An aspartate on a loop of XisI, a protein from Bacteroidota, marks the site considered here, which also includes asparagines and strand leucines. The binder is a nanobody. Every structure and outcome below comes from a model that predicts and scores the interface, and none has been checked by experiment.

Target sequence: MEKIKQYQQIIASTLKEYATSNVPGMEDEVLLDFENNHFQLVTVGWNDGKYLFLPLFHLDIKPDGKIWLMVNNTDVRIAEVLVTKGVPRMDIVLGFQPQAIREYSDYAAA

Starting nanobody, numbered sequentially rather than by an antibody scheme: QVQLQESGGGLVQAGGSLRLSCAASGNSFSLNGMGWYRQAPGKEREFVAAILVGEVTTYADSVKGRFTISRDNAKNTVYLQMNSLKPEDTAVYYCASLRSGYWGQGTQVTVSS

Folding the sequences together gives this model.
Amino acid sequence: MEKIKQYQQIIASTLKEYATSNVPGMEDEVLLDFENNHFQLVTVGWNDGKYLFLPLFHLDIKPDGKIWLMVNNTDVRIAEVLVTKGVPRMDIVLGFQPQAIREYSDYAAA
Amino acid sequence: QVQLQESGGGLVQAGGSLRLSCAASGNSFSLNGMGWYRQAPGKEREFVAAILVGEVTTYADSVKGRFTISRDNAKNTVYLQMNSLKPEDTAVYYCASLRSGYWGQGTQVTVSS
Repeated sequence: MEKIKQYQQIIASTLKEYATSNVPGMEDEVLLDFENNHFQLVTVGWNDGKYLFLPLFHLDIKPDGKIWLMVNNTDVRIAEVLVTKGVPRMDIVLGFQPQAIREYSDYAAA
Repeated sequence: QVQLQESGGGLVQAGGSLRLSCAASGNSFSLNGMGWYRQAPGKEREFVAAILVGEVTTYADSVKGRFTISRDNAKNTVYLQMNSLKPEDTAVYYCASLRSGYWGQGTQVTVSS
């Protein structure tokens, strides 16, 4: 299995693992675009008269095969979860951080 | 590994106030997705309040207008301000990380009539 297909499956299984509705009125939805390599977990619902649409995770696989973590709005250390599932740290980029900050992380800067 | 420690529970008269604290320690990185649950004797654990993302909060209907969830990122602590307490609020209150599955040991809140 080529690296990109392997990472697609790791990301998909990870997002499904965390798609657990923990808050009344909210529903978790896994969005998988294998063709364009965009992957997202969102939570949506009505609570207290407000309609909430909150992206929880957003990940891209770039053409070079690296996984870019674009959004993490959760209590989960998802980059470390990917590492435990076999993704090398140097194939993960914390895309929500400015490049200067990424140079001080345990992950790839780009 | 995250450890959650609740504090601030106790005995209070109806109409009174308490502030619960939940200090997170260990490898915690974010207070997003932190919340409070409670369990009265003989009842199922029920949702009270949560911080979802940033300043976005949500509350159970039974506590809206009386309870406020907040956080202090510098202290890695989540708070539950409980005002206008009723005897029905008597329960063990638990702090939890909603998606990582960590729970505190709980703090007792007893509201006397």

Q: The starting nanobody is the first working design. What do S30→Y in CDR1 and S100→Y in CDR3 do to it?

A: Predicted affinity decreases, and both are dropped. S100 hydrogen-bonds to target D75 through backbone and side chain, while S30 grazes target T74 and D75. The variant cannot be placed reliably. Tyrosine may be too bulky here, but either mutation could be responsible.

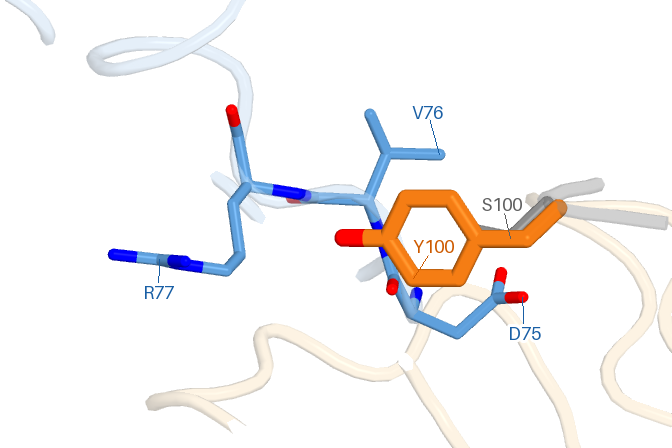
S100→Y laid onto the earlier pose near target D75, V76 and R77, with the old side chain gray, the new one orange and target residues blue. Throughout, dashed lines are the polar contacts of just the one model drawn; the text follows the consensus of the predictions, so the two can differ.

Q: How does R99→D in CDR3 fare?

A: It ranks lower, so arginine stays. R99 forms a salt bridge with target D28, hydrogen-bonds to target Y18 and D75, and rests against target L56. The variant's pose is uncertain, but a short, negative side chain plausibly loses that reach and is repelled by the target's aspartates.

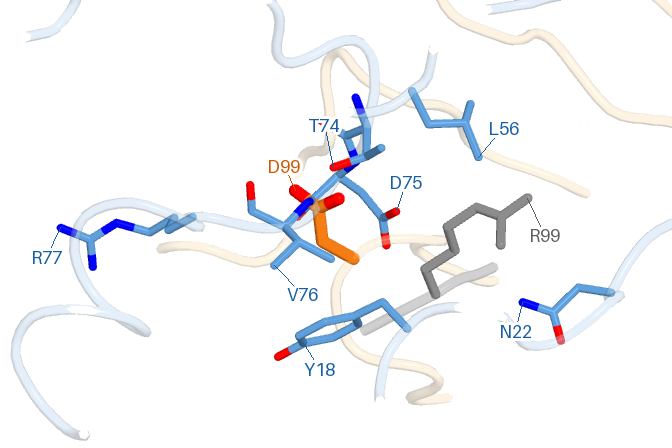
R99→D laid onto the earlier pose among target Y18, L56 and D75.

Q: What follows from G54→F in CDR2?

A: Predicted affinity increases, and F54 joins the working design. Glycine has no steady contact, and the new ring only brushes target L54 and N73. Binder Y37 loses its hydrogen bond to target N22, and binder L52 its packing against target L54, so the contacts do not readily explain the gain.

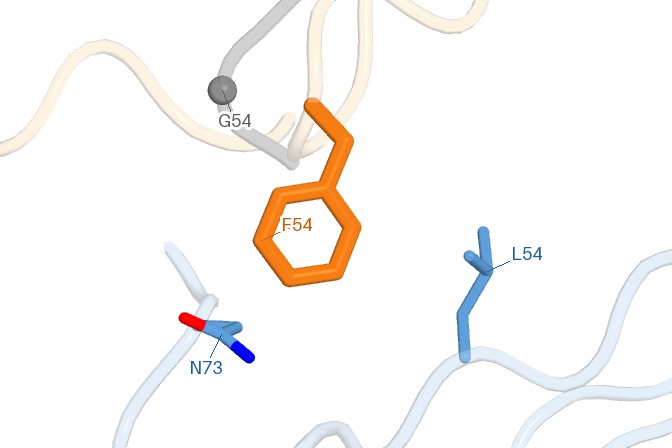
G54→F beside target L54 and N73.

Q: What about S28→H and S30→T in CDR1, with V56→T in CDR2?

A: The variant is inferior by the score and is discarded. In the working design, S28 grazes target R77, S30 hydrogen-bonds to the backbone of target T74, and V56 lies against target L52. A hydroxyl at binder position 56 may suit that leucine poorly, but with three mutations and no dependable pose, the cause stays open.

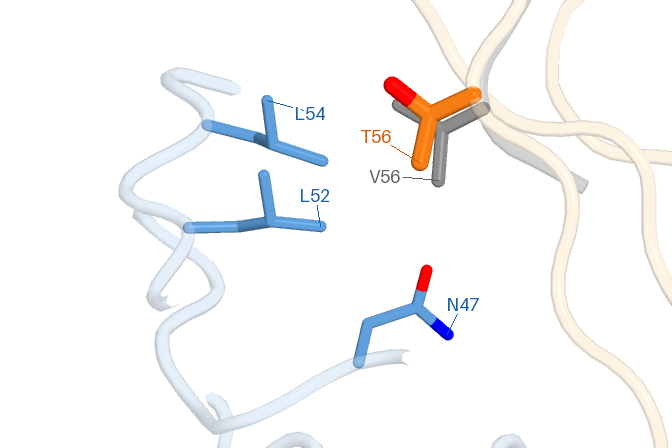
V56→T near target N47, L52 and L54.

Q: Where does pairing T57→Q in CDR2 with R99→S lead?

A: It ranks far lower, and neither is kept. T57 makes a backbone hydrogen bond to target N47, and R99 bonds to target Y18, D28 and D75. The new contacts are uncertain. Serine is probably too short to span arginine's partners, though glutamine may also contribute.

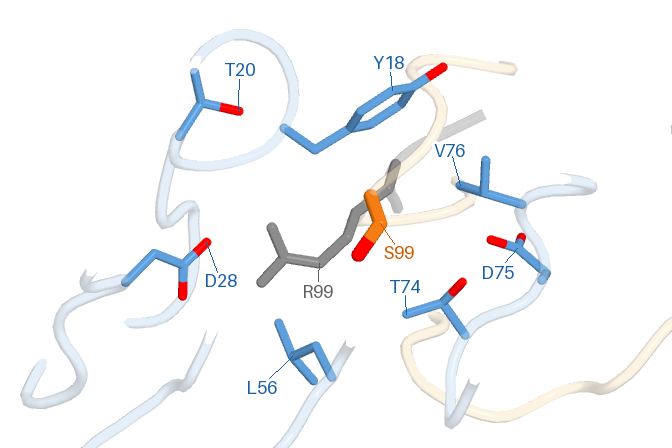
R99→S among target Y18, D28, L56 and D75.

Q: This step combines V53→H and F54→Y in CDR2. What happens?

A: By the model, the variant is far less likely to bind, so the working design stands. V53 sits against target N73, and F54 lightly touches target L54 and N73. Added polarity may be unwelcome near the leucine, but no reliable pose supports that guess.

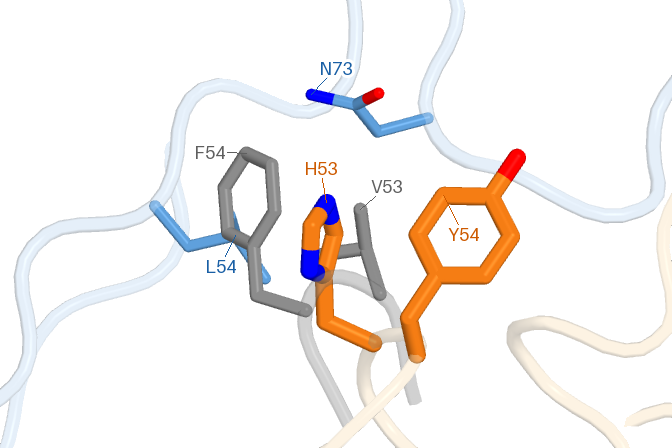
V53→H and F54→Y beside target L54 and N73.

Q: And V53→I alone?

A: Predicted affinity is lower, and valine remains. It packs against target N73, whereas the isoleucine variant has no settled placement. One extra methylene may fit poorly in the loop as it now stands.

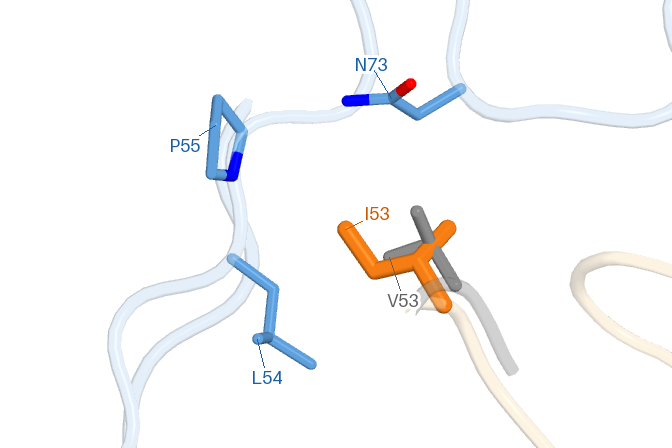
V53→I near target L54, P55 and N73.

Q: What does L98→I in CDR3 do?

A: The ranking is essentially unchanged, and leucine is retained. L98 makes a backbone hydrogen bond to target N22, while I98 merely skims target D75. Neither contact appears decisive.

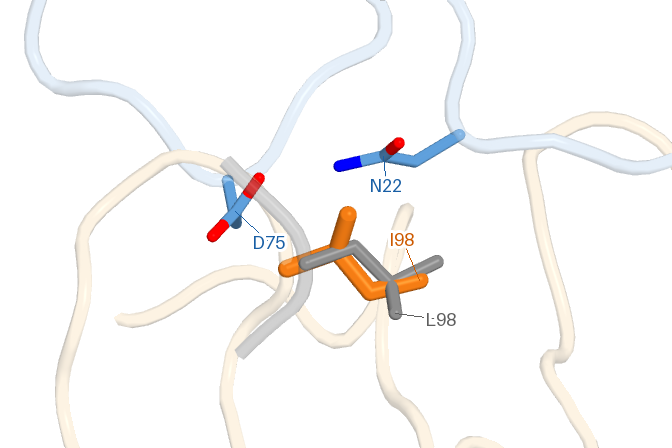
L98→I with target N22 and D75.

Q: How do T58→V in CDR2 and R99→Y fare together?

A: The pair is superior by the score and is carried forward. V58 keeps threonine's packing against target V23 and adds target N47. Y99 trades arginine's salt bridge and hydrogen bonds for packing against target L56 and T74. Binder L52 regains target L54, although binder K64 loses its salt bridge to target D48, and S100 loosens its hold on target D75. Nonpolar contact may outweigh the lost polar bonds, but neither mutation can be credited alone.

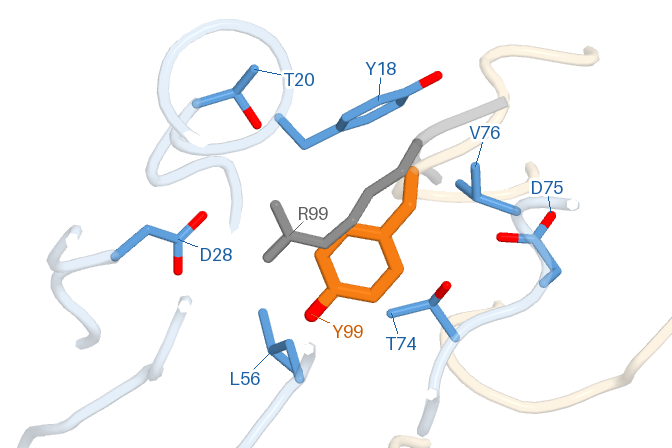
R99→Y among target Y18, D28, L56 and T74.

Q: What comes of F29→R and N32→Q in CDR1?

A: Predicted affinity is higher, and both enter the working design. F29 has no lasting contact, whereas R29 hydrogen-bonds to the backbone of target T74 and V76 and lies against target D75. Q32 packs against target T74 and D75, which N32 only grazes, perhaps because glutamine reaches farther. Elsewhere, binder F47 and A50 meet target V23 and binder V53 meets target L56, while L98 loses its bond to target N22.

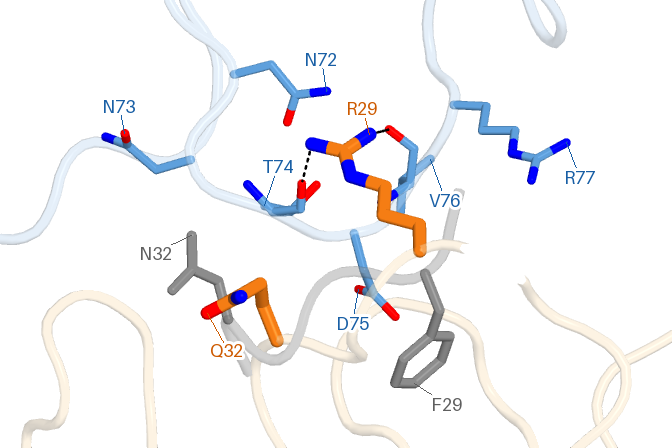
N32→Q and F29→R along target residues N72 to R77.

Q: Suppose T57→P is combined with L98→I. What results?

A: The design ranks lower, and both are set aside. Old and new residues behave alike, with position 57 brushing target N47 and position 98 resting on target V23. However, R29 loses its packing against target D75, as does A50 against target V23. Proline's restricted backbone might shift the fit, though this step does not isolate it.

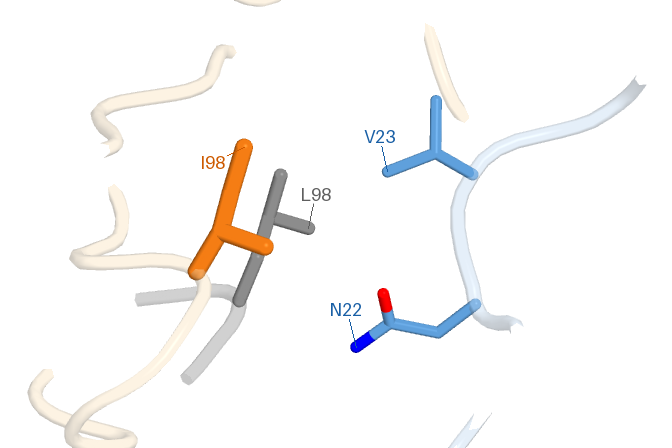
L98→I beside target N22 and V23.

Q: What is the effect of G33→N in CDR1?

A: The nanobody is more likely to bind, by the model, and N33 is kept. Where glycine makes no steady contact, asparagine hydrogen-bonds to the backbone of target N73. Binder Y99 also gains packing and a hydrogen bond with target D28. These bonds seem to outweigh the packing that Q32, V53 and F54 lose against target D75, L56 and N73, respectively.

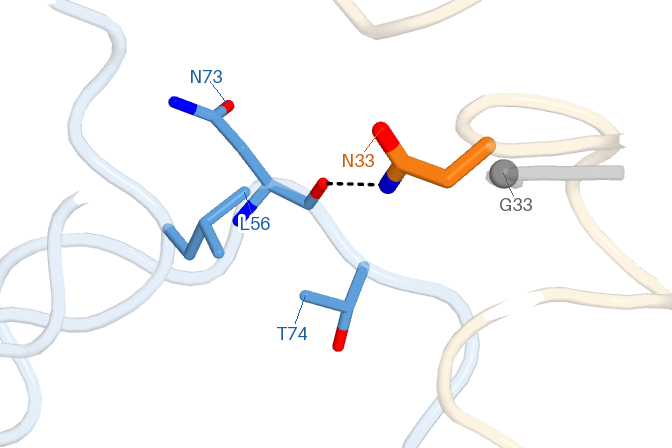
G33→N near target L56, N73 and T74.

Q: How does the design respond to R29→K with S100→H?

A: Predicted affinity decreases sharply, and neither is adopted. By now R29 only grazes target D75, and K29 has no steady partner. S100 hydrogen-bonds to that aspartate, whereas H100 packs against it and bonds to its backbone. A small hydroxyl may suit the carboxylate better than a ring does, though lysine's share is unknown.

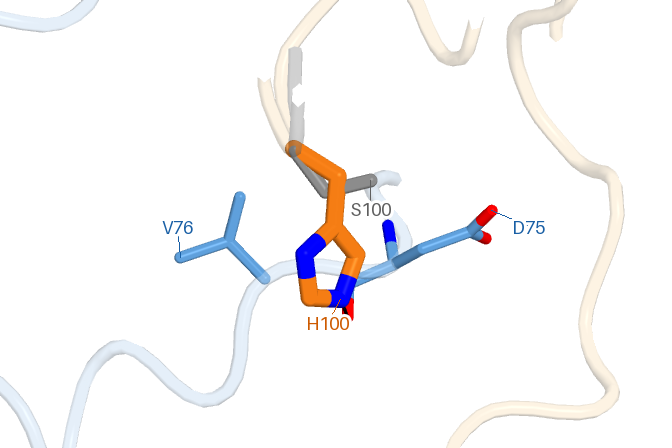
S100→H beside target D75 and V76.

Q: What do R29→V, V53→I and F54→Y do in one step?

A: The variant ranks higher and becomes the working design. V29 gives up arginine's faint contact. I53 keeps valine's packing against target L54 and N73 and adds target P55. Y54 settles against target L54 and P55, which F54 only brushes, and binder S30 gains packing with target D75. Fuller coverage of the leucine and proline is a plausible cause. V53→I ranks lower when tried alone earlier, so either its effect depends on context or its companions compensate.

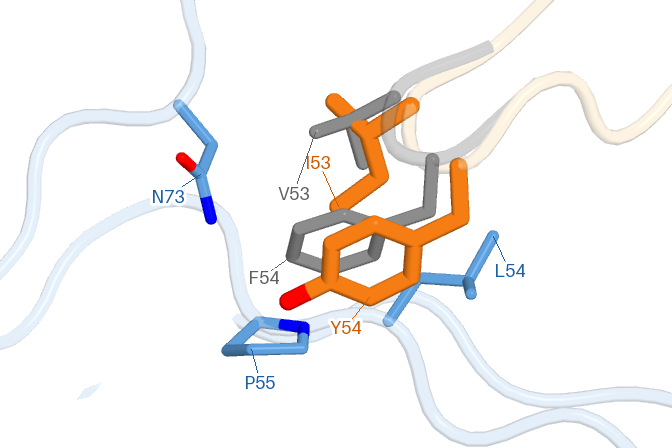
V53→I and F54→Y by target L54, P55 and N73.

Q: What happens with I53→W?

A: It is far inferior by the score, so isoleucine stays. Tryptophan retains target L54 and N73 but loses target P55, and binder L52 and V56 both come away from target L54. The large ring probably pushes its neighbors off this patch.

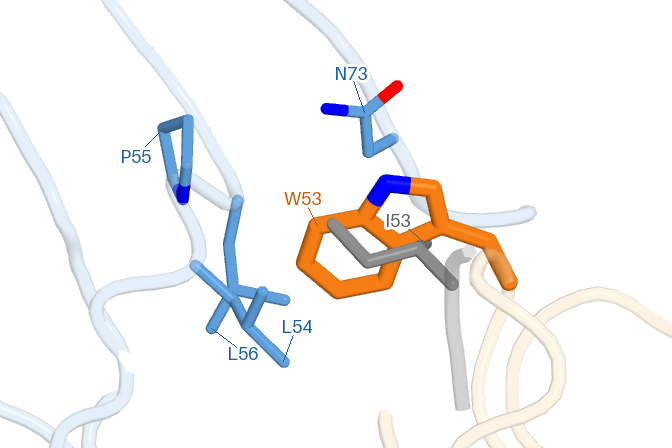
I53→W among target L54, P55, L56 and N73.

Q: What if Q32→N, I53→V and Y99→R restore three starting residues?

A: Predicted affinity is lower, and the reversions are dropped. Q32 packs against target N73 and hydrogen-bonds to the backbone of target T74, while N32 just reaches target N73. V53 lacks isoleucine's contact with target P55. R99 keeps tyrosine's packing against target L56 and T74, forms a salt bridge with target D28 and bonds to target Y18 and T43, and binder Y54 gains a bond to target N73. These additions apparently fail to offset the losses, though the three effects cannot be separated.

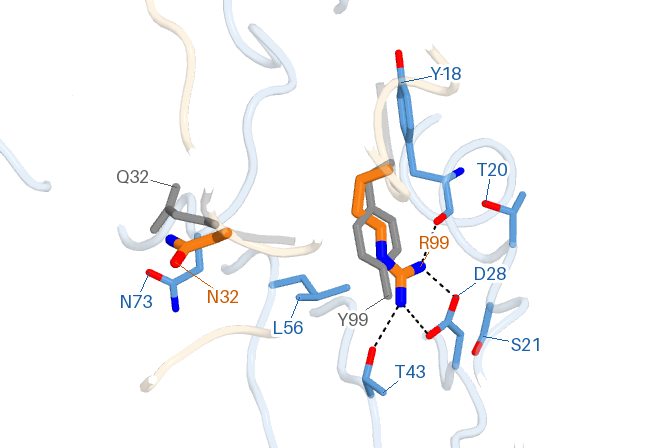
Y99→R and Q32→N among target Y18, D28, T43, L56 and N73.

The best design overall carries F29→V, N32→Q, G33→N, V53→I, G54→Y, T58→V and R99→Y. It ranks far higher than the start, and its interface is predicted with confidence.

Final sequence: QVQLQESGGGLVQAGGSLRLSCAASGNSVSLQNMGWYRQAPGKEREFVAAILIYEVTVYADSVKGRFTISRDNAKNTVYLQMNSLKPEDTAVYYCASLYSGYWGQGTQVTVSS

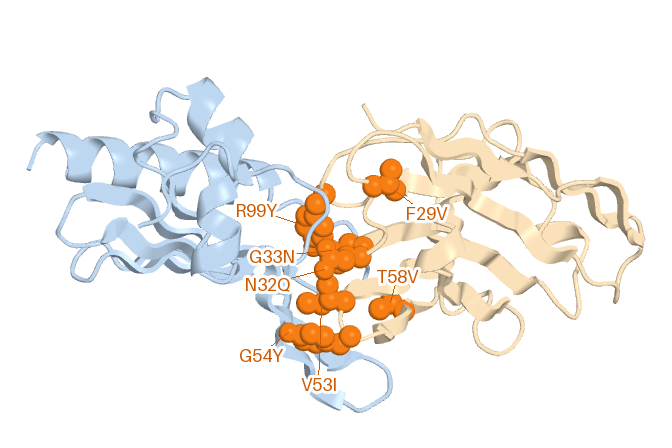
The final complex, with the target pale blue, the binder pale orange and side chains that differ from the start as orange spheres.

The predictions favor a largely nonpolar CDR2, with binder L52, I53, Y54 and V56 covering the patch around target L54 and P55. Binder A50 and V58 join framework F47 against target V23, while Y37 and T57 add hydrogen bonds to target N22 and N47. Along the target loop from N73 to D75, the model prefers neutral hydrogen-bonding groups: amides at binder positions 32 and 33, and a small serine at 100. At binder position 99 it favors a long side chain that reaches both target D28 and L56, as tyrosine does without a positive charge.

The predictions argue against aspartate at binder position 99 and tryptophan at 53. Less certainly, because they come with other mutations, they also disfavor rings at 100, serine at 99, histidine at 53, threonine at 56 and proline at 57.